Fitting a helical minibinder to a sigma-70 family factor

A protein surface that mixes greasy side chains with charged ones poses a double problem. A binder has to cover the nonpolar patches closely, yet avoid stripping water from charges that it cannot pair. The target here, an RNA polymerase sigma factor of the sigma-70 family from a Planctomycetota bacterium, offered such a surface, built mostly from helices.

Target sequence: MREPDLNSSQAIPPSQKRDSFPATQRGWLVAQLAQGSAGVSRINAYVMETYTEPLSNYVAGSSFRSLSTPKDLVSGFFASRLAQTAYFEKWIDSGLPLRRWLINGFLFFLQEEARRRKSERVDTLSGASSIEPIADAKSAGEEFDRVWAASMVRSAAGAARDRCIQEGFETHWDMFEKHFVGGASYADIAESFKVSGGQSASMVRTASIRFRQAVVDLLLKDGATEDELDDEIARLMRALRPA

Starting binder sequence: MKKKDDDEIEELIDDLFELLDEVMDALKKKHMSKKANHKVWRVLFILAKYAKFSDSGSEDEDEEEKEKRLKKILEKLKELLKELKELLKEEKKK

This is the structural model for those sequences.
Amino acid sequence: MREPDLNSSQAIPPSQKRDSFPATQRGWLVAQLAQGSAGVSRINAYVMETYTEPLSNYVAGSSFRSLSTPKDLVSGFFASRLAQTAYFEKWIDSGLPLRRWLINGFLFFLQEEARRRKSERVDTLSGASSIEPIADAKSAGEEFDRVWAASMVRSAAGAARDRCIQEGFETHWDMFEKHFVGGASYADIAESFKVSGGQSASMVRTASIRFRQAVVDLLLKDGATEDELDDEIARLMRALRPA
Amino acid sequence: MKKKDDDEIEELIDDLFELLDEVMDALKKKHMSKKANHKVWRVLFILAKYAKFSDSGSEDEDEEEKEKRLKKILEKLKELLKELKELLKEEKKK
Repeated sequence: MREPDLNSSQAIPPSQKRDSFPATQRGWLVAQLAQGSAGVSRINAYVMETYTEPLSNYVAGSSFRSLSTPKDLVSGFFASRLAQTAYFEKWIDSGLPLRRWLINGFLFFLQEEARRRKSERVDTLSGASSIEPIADAKSAGEEFDRVWAASMVRSAAGAARDRCIQEGFETHWDMFEKHFVGGASYADIAESFKVSGGQSASMVRTASIRFRQAVVDLLLKDGATEDELDDEIARLMRALRPA
Repeated sequence: MKKKDDDEIEELIDDLFELLDEVMDALKKKHMSKKANHKVWRVLFILAKYAKFSDSGSEDEDEEEKEKRLKKILEKLKELLKELKELLKEEKKK
């Protein structure tokens, strides 16, 4: 039995969690936890890098934005939760994707902060029942998902580019971006980079493999299982819906 | 003018994501070829670049040119998803 705190009240059935997410599919996080403080530091760095912006946008679009700045609220959430080694153990037991676990935990943190600040300032106490739910939670949740998805793909693209550079494929990456986003034909790329058309296609494919693997690696790092990857890729695409 | 262009863009986005849903239903069957898989990754990368592009919002580019590029990107994505849908249909017949 894990030590229950805020997250034990998030109302998600534990049985669904354990059946859906075998421990081996969360191997990176488990491996980091097994490495002690260095591993915990890497988990914390990943969470802060990946989730600061999505969580900030979530609270900025919610009724909780009046409590403090988004930056202060997210920083307070991280200070409260990331110091707890058991927090990520509870996440593993939950069976939720890390993004769902974090946004649920942040919601509970915000509700606690709202109650604490109301209790500290209000002379006429109407009680906890006067705490309003997040009025625009659906829109804020969609914005969180969009920013999260963009951050995941951006991080994957950065990692893939770094890997391409490390392996001597920096030009391959440049061609990949021109083809995938700019829509440049292989012939145009070949002319610009002074290679053959066949070479340009091969070089774009080399970079695209690194990008695809980087996306997969980050999804697995975020808690997806290999069986869930196609669904998670679809979820990334749906989340990136233009505003 | 902006409302009319927004309606056209919104319709393109709605069509695009309806098509995306159809593609995702086909993907649940776990029978995707390498060719189809490549197109899925192209769609993902373009969507993510578009999301970044929209956030950067260059002030040097006027609004009309931004909308033209957005429409081109959305039409390209729609084309790619149609090709992917057709590939997935042909693979099911085999």

All structures and outcomes below were computed, and none was checked by experiment. The binder had 94 residues, so any residue numbered higher belongs to the target. It met the target with its first two helices, and each variant was made from, and compared with, the best design so far.

The first variant was E10D/F45V. E10, in helix 1, had no lasting contact with the target, whereas F45, in helix 2, lay against the target's F176, F180, V181 and F211. The variant ranked far lower and was dropped. No reliable bound arrangement emerged. Valine's inability to fill that aromatic pocket was the likelier cause, although the two replacements were not separated.

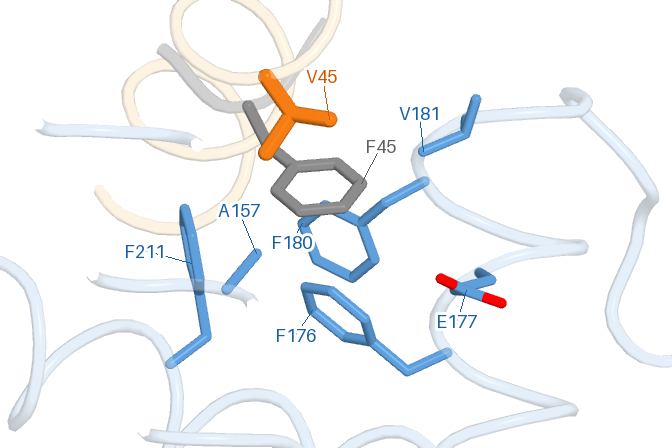
F45V beside the target's F176, F180, V181 and F211, with the old side chain in gray, the new one in orange and target residues in blue. In every panel, a dashed line is a polar contact in that particular model; the description keeps to bonds found in a majority of the models.

L47A shortened a helix 2 leucine that rested on the target's M237 and L240. Predicted affinity decreased sharply, and the leucine stayed. The binder could not be placed with confidence, probably because a lone methyl group left a gap between nonpolar surfaces.

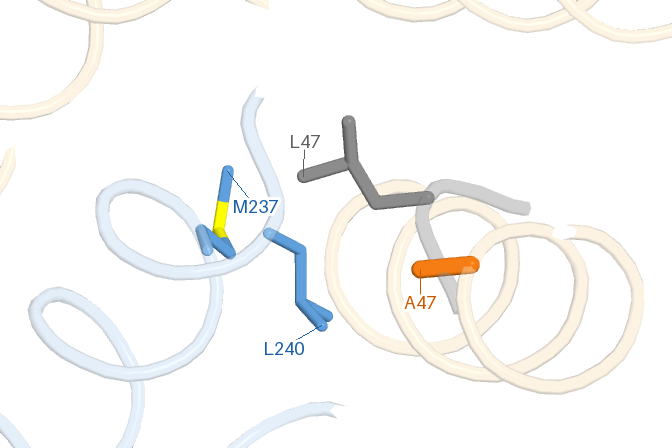
L47A with the target's M237 and L240.

A51Y put a large ring on helix 2, where alanine only grazed the target's R146, A150 and L240. This variant ranked higher and became the best design so far. The tyrosine lay against A150, R154 and L240 and hydrogen-bonded to the backbone of R241, while several contacts shifted elsewhere. It seemed to use vacant space, offering both a nonpolar face and a polar tip.

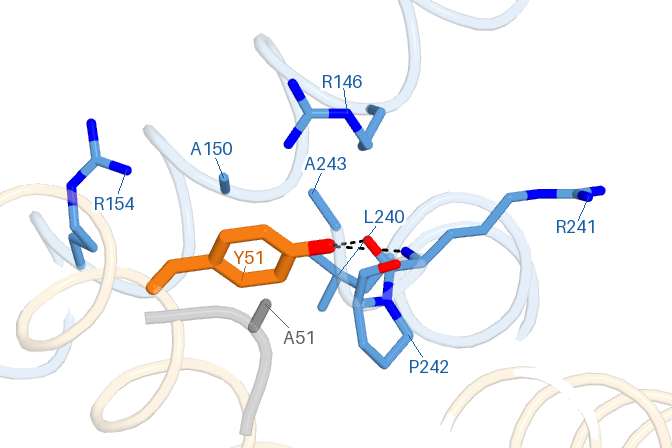
A51Y among the target's R146, A150, R154, L240 and R241.

Next door, Y50F removed the hydroxyl from a tyrosine that touched the target's P242 and hydrogen-bonded to the backbone of A243. The result was expected to be a weaker binder and was set aside. Phenylalanine still met P242, so the missing hydrogen bond was the simplest explanation.

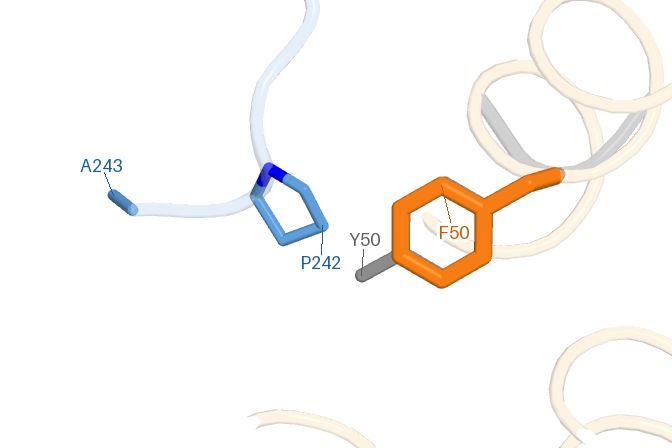
Y50F next to the target's P242 and A243.

Y51L exchanged the new tyrosine, with its contacts to A150, R154, L240 and the R241 backbone, for a smaller, purely nonpolar side chain. The replacement was predicted to be harmful, so Y51 remained. Leucine reached only A150 and L240, suggesting that greasy bulk alone was not enough in this arginine-lined spot.

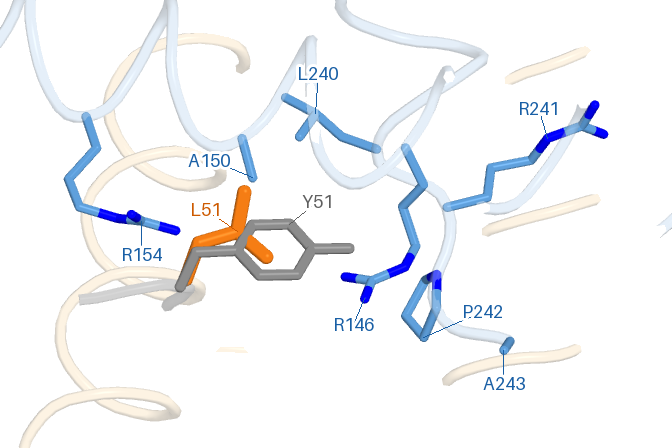
Y51L among the target's A150, R154, L240 and R241.

L44S placed a small polar residue in helix 2, where leucine nestled against the target's F211 and M237. It ranked far lower and was discarded. The modelling found no convincing complex. Serine probably left a cavity and put a hydroxyl where it had little to bond with.

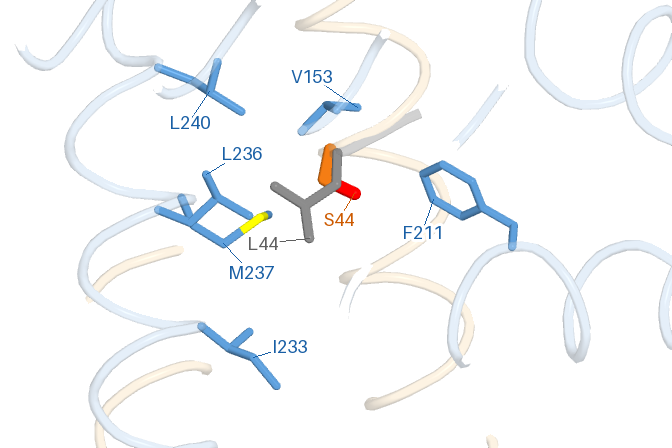
L44S with the target's F211, L236 and M237.

F45D introduced a charge in place of the ring that now contacted the target's A157, W173, F176, E177, F180, V181 and F211. Predicted affinity fell steeply, and F45 was kept. Again there was no dependable placement. Burying a carboxylate is costly, especially near a glutamate, and the earlier valine variant also pointed to a need for a large nonpolar side chain.

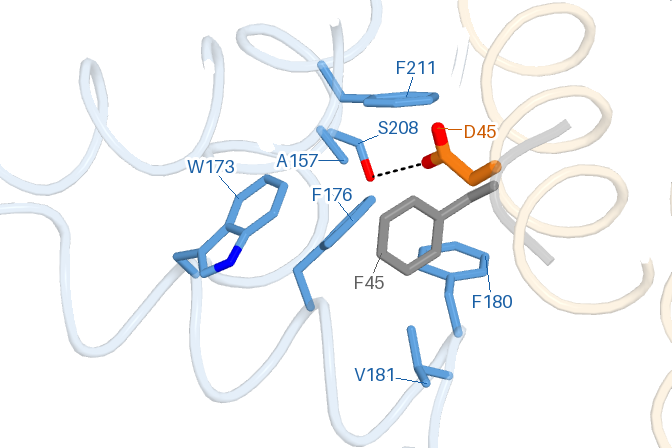
F45D facing the target's W173, F176, F180, V181 and F211.

In helix 1, M24L swapped a methionine lying on the target's A234, M237 and R238 for a branched residue of similar size. Predicted affinity increased, and the replacement was carried forward. Leucine touched the same residues, so its contacts did not explain the gain, though its lower flexibility and liking for helices may have helped. Elsewhere, the binder's D14 formed a salt bridge with R241 and Y50 lost its hydrogen bond, which was thus not indispensable.

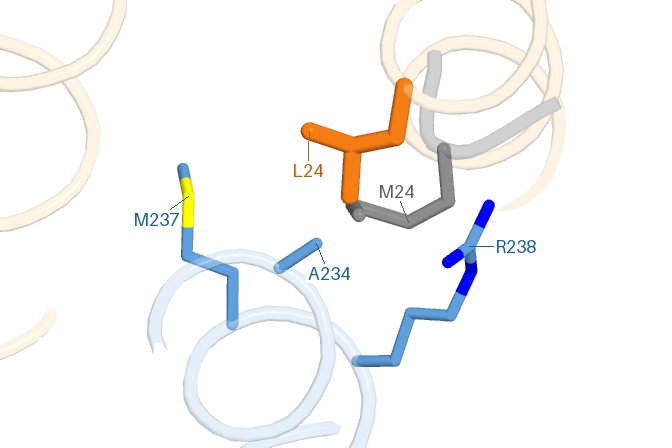
M24L against the target's A234, M237 and R238.

D21W replaced a helix 1 aspartate that formed a salt bridge with the target's R238. This variant was expected to be a much weaker binder and went no further. It gave no trustworthy bound structure. Tryptophan removed the charge pairing and may also have been too bulky for the space.

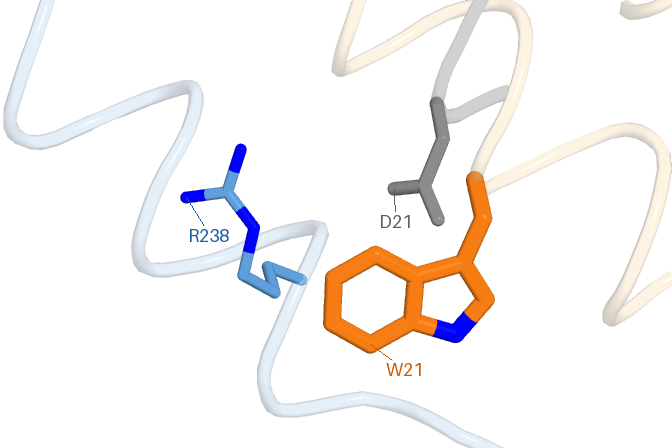
D21W near the target's R238.

R42E reversed the charge of a helix 2 arginine that leaned on the target's F180. The change was predicted to be very harmful, and the arginine stayed. Glutamate still touched F180, but the binder's D14 and D25 lost their salt bridges to R241 and R238. The local contacts did not account for so large a drop. One possibility was that the electron-rich aromatic ring suited a positive neighbor better than a negative one.

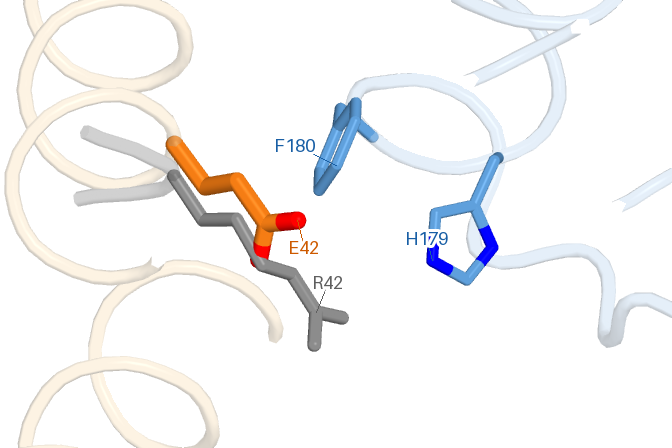
R42E beside the target's H179 and F180.

F17A/A48L shrank one side chain and enlarged another. F17, in helix 1, covered the target's L240, R241 and P242, while A48, in helix 2, touched V153. The pair ranked higher, and both replacements entered the best design so far. A17 retained contact with R241, and L48 spread across A150, V153 and R154. The binder's L20 and D21 now engaged R241, while D14 and D25 were left without their salt bridges. Leucine may have filled spare room, or alanine may have let R241 settle differently, but neither was tested alone.

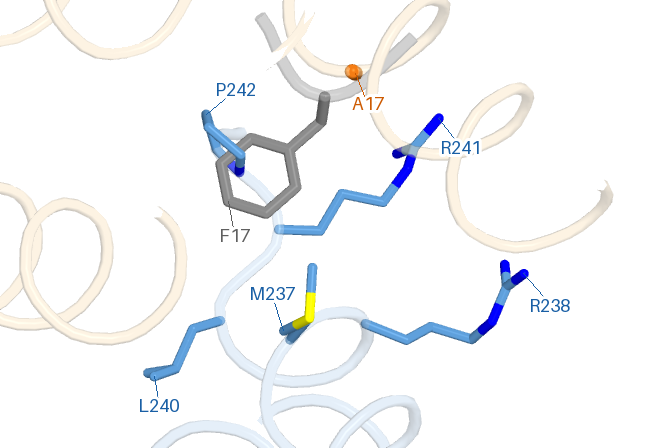
F17A with the target's L240, R241 and P242.

H38K/Y51D put two charges on helix 2. H38 had no consistent partner at this stage, and Y51 lay on the target's R146, A150 and L240. Predicted affinity was essentially unchanged, and the pair was not adopted. K38 sat near the like charge of R205, whereas D51 kept contact with L240 and formed a salt bridge with R146. An unfavorable effect and a favorable one might have cancelled.

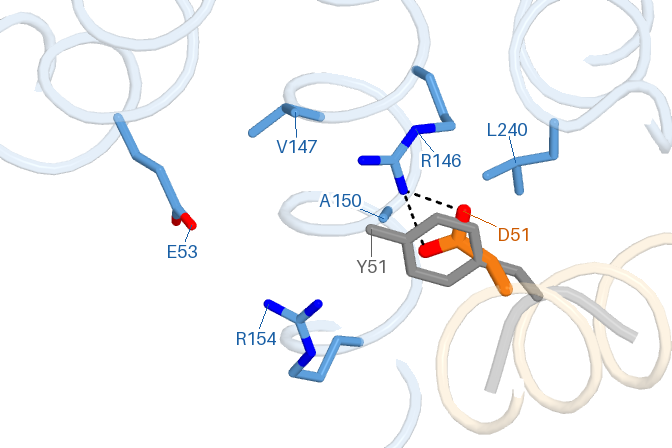
Y51D among the target's R146, A150 and L240.

H38K was then made alone, again replacing the unengaged histidine. It ranked lower, so H38 was retained. The lysine just brushed the target's R205, and repulsion between positive charges was a plausible cause. The comparison also suggested that Y51D had offset a penalty in the previous variant, so position 51 might accept an acid as well as tyrosine.

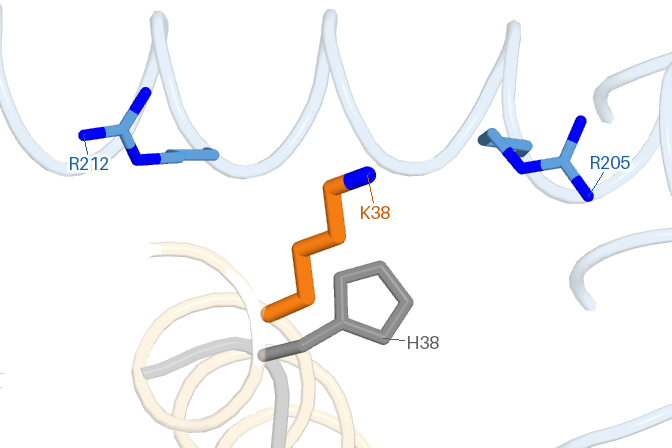
H38K near the target's R205 and R212.

L16F/L47A combined a larger residue in helix 1, where L16 only skimmed the target's P242, with the shortening of L47, which now covered M237, L240 and P242. The variant was expected to be a far weaker binder and was dropped. No credible complex was obtained. Since L47A alone had done the same earlier, it was the probable cause, and little could be learned about L16F.

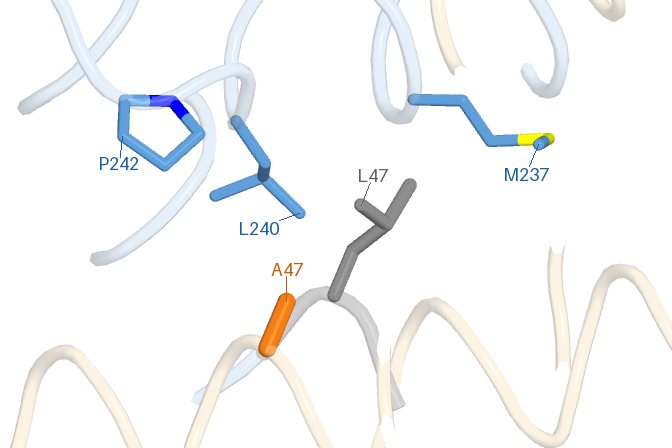
L47A with the target's M237, L240 and P242.

K52E reversed a charge in helix 2, where lysine made only slight contact with the target's R154. The replacement was predicted to be helpful and was kept. Glutamate formed a salt bridge with R154, most likely turning a repulsion into an attraction. Elsewhere, the binder's M32, H38 and F45 picked up contacts with D230, R205 and W173, respectively.

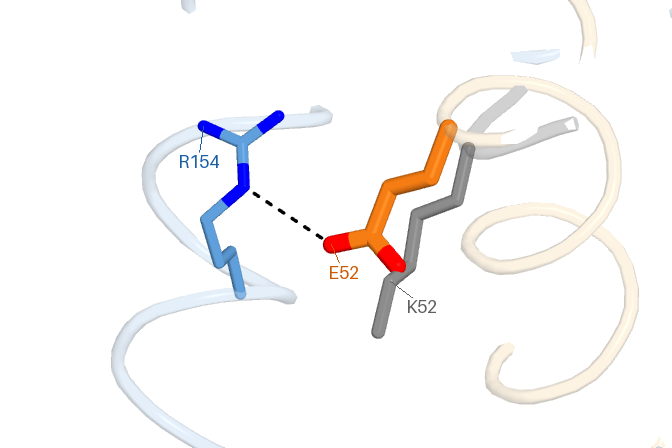
K52E beside the target's R154.

L27M altered a helix 1 leucine that had no regular contact with the target. It was predicted to be harmless but no improvement, and the leucine stayed. Methionine reached the target's A234 and M237, while the binder's M32 and H38 lost their contacts with D230 and R205. The new packing may have been too marginal to matter, or balanced by those losses.

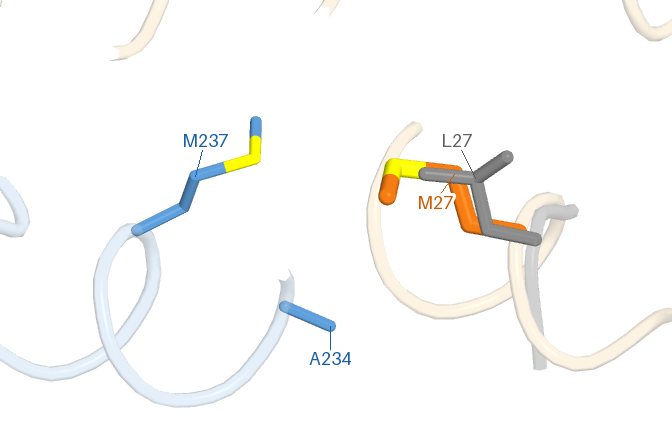
L27M next to the target's A234 and M237.

The best design overall carried F17A/M24L/A48L/A51Y/K52E. It ranked far higher than the starting design, and its interface was modelled with confidence.

Final binder sequence: MKKKDDDEIEELIDDLAELLDEVLDALKKKHMSKKANHKVWRVLFILLKYYEFSDSGSEDEDEEEKEKRLKKILEKLKELLKELKELLKEEKKK

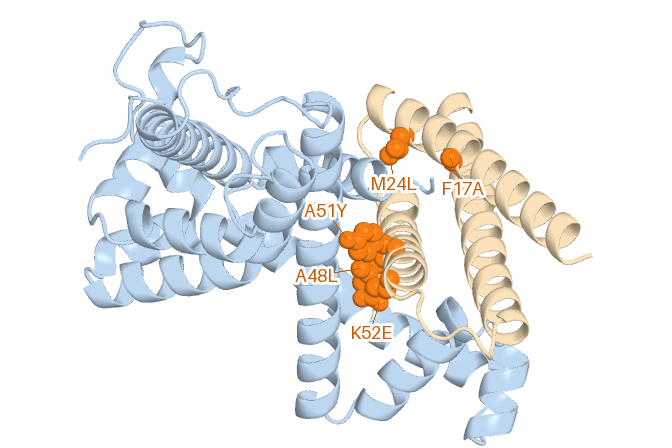
The whole final complex, with the target in pale blue, the binder in pale orange and the side chains that differ from the start as orange spheres.

For this target, the predictions favored a nonpolar core carried by binder helix 2. Position 45 called for a large aromatic side chain against the target's F176, F180 and F211, and positions 44 and 47 for full-sized hydrophobic residues such as leucine, lying on M237 and its neighbors. W41 also packed against R212, V215, V216 and I233, but was never varied. Around this core, the preferred residues were leucine at 24, arginine at 42, tyrosine at 50 and 51, and the combination of alanine at 17 with leucine at 48.

At the rim, the predictions favored acids facing the target's arginines, with E52 at R154, D21 at R238 or R241 and, more tentatively, aspartate at 51 near R146. They argued against shrinking or adding polarity to positions 44, 45 and 47, against lysine at 38 near R205, and against tryptophan at 21. Negative charge was not welcome everywhere, however: glutamate at 42, beside the target's F180, brought a large predicted loss, so each charge needed matching to its own surroundings.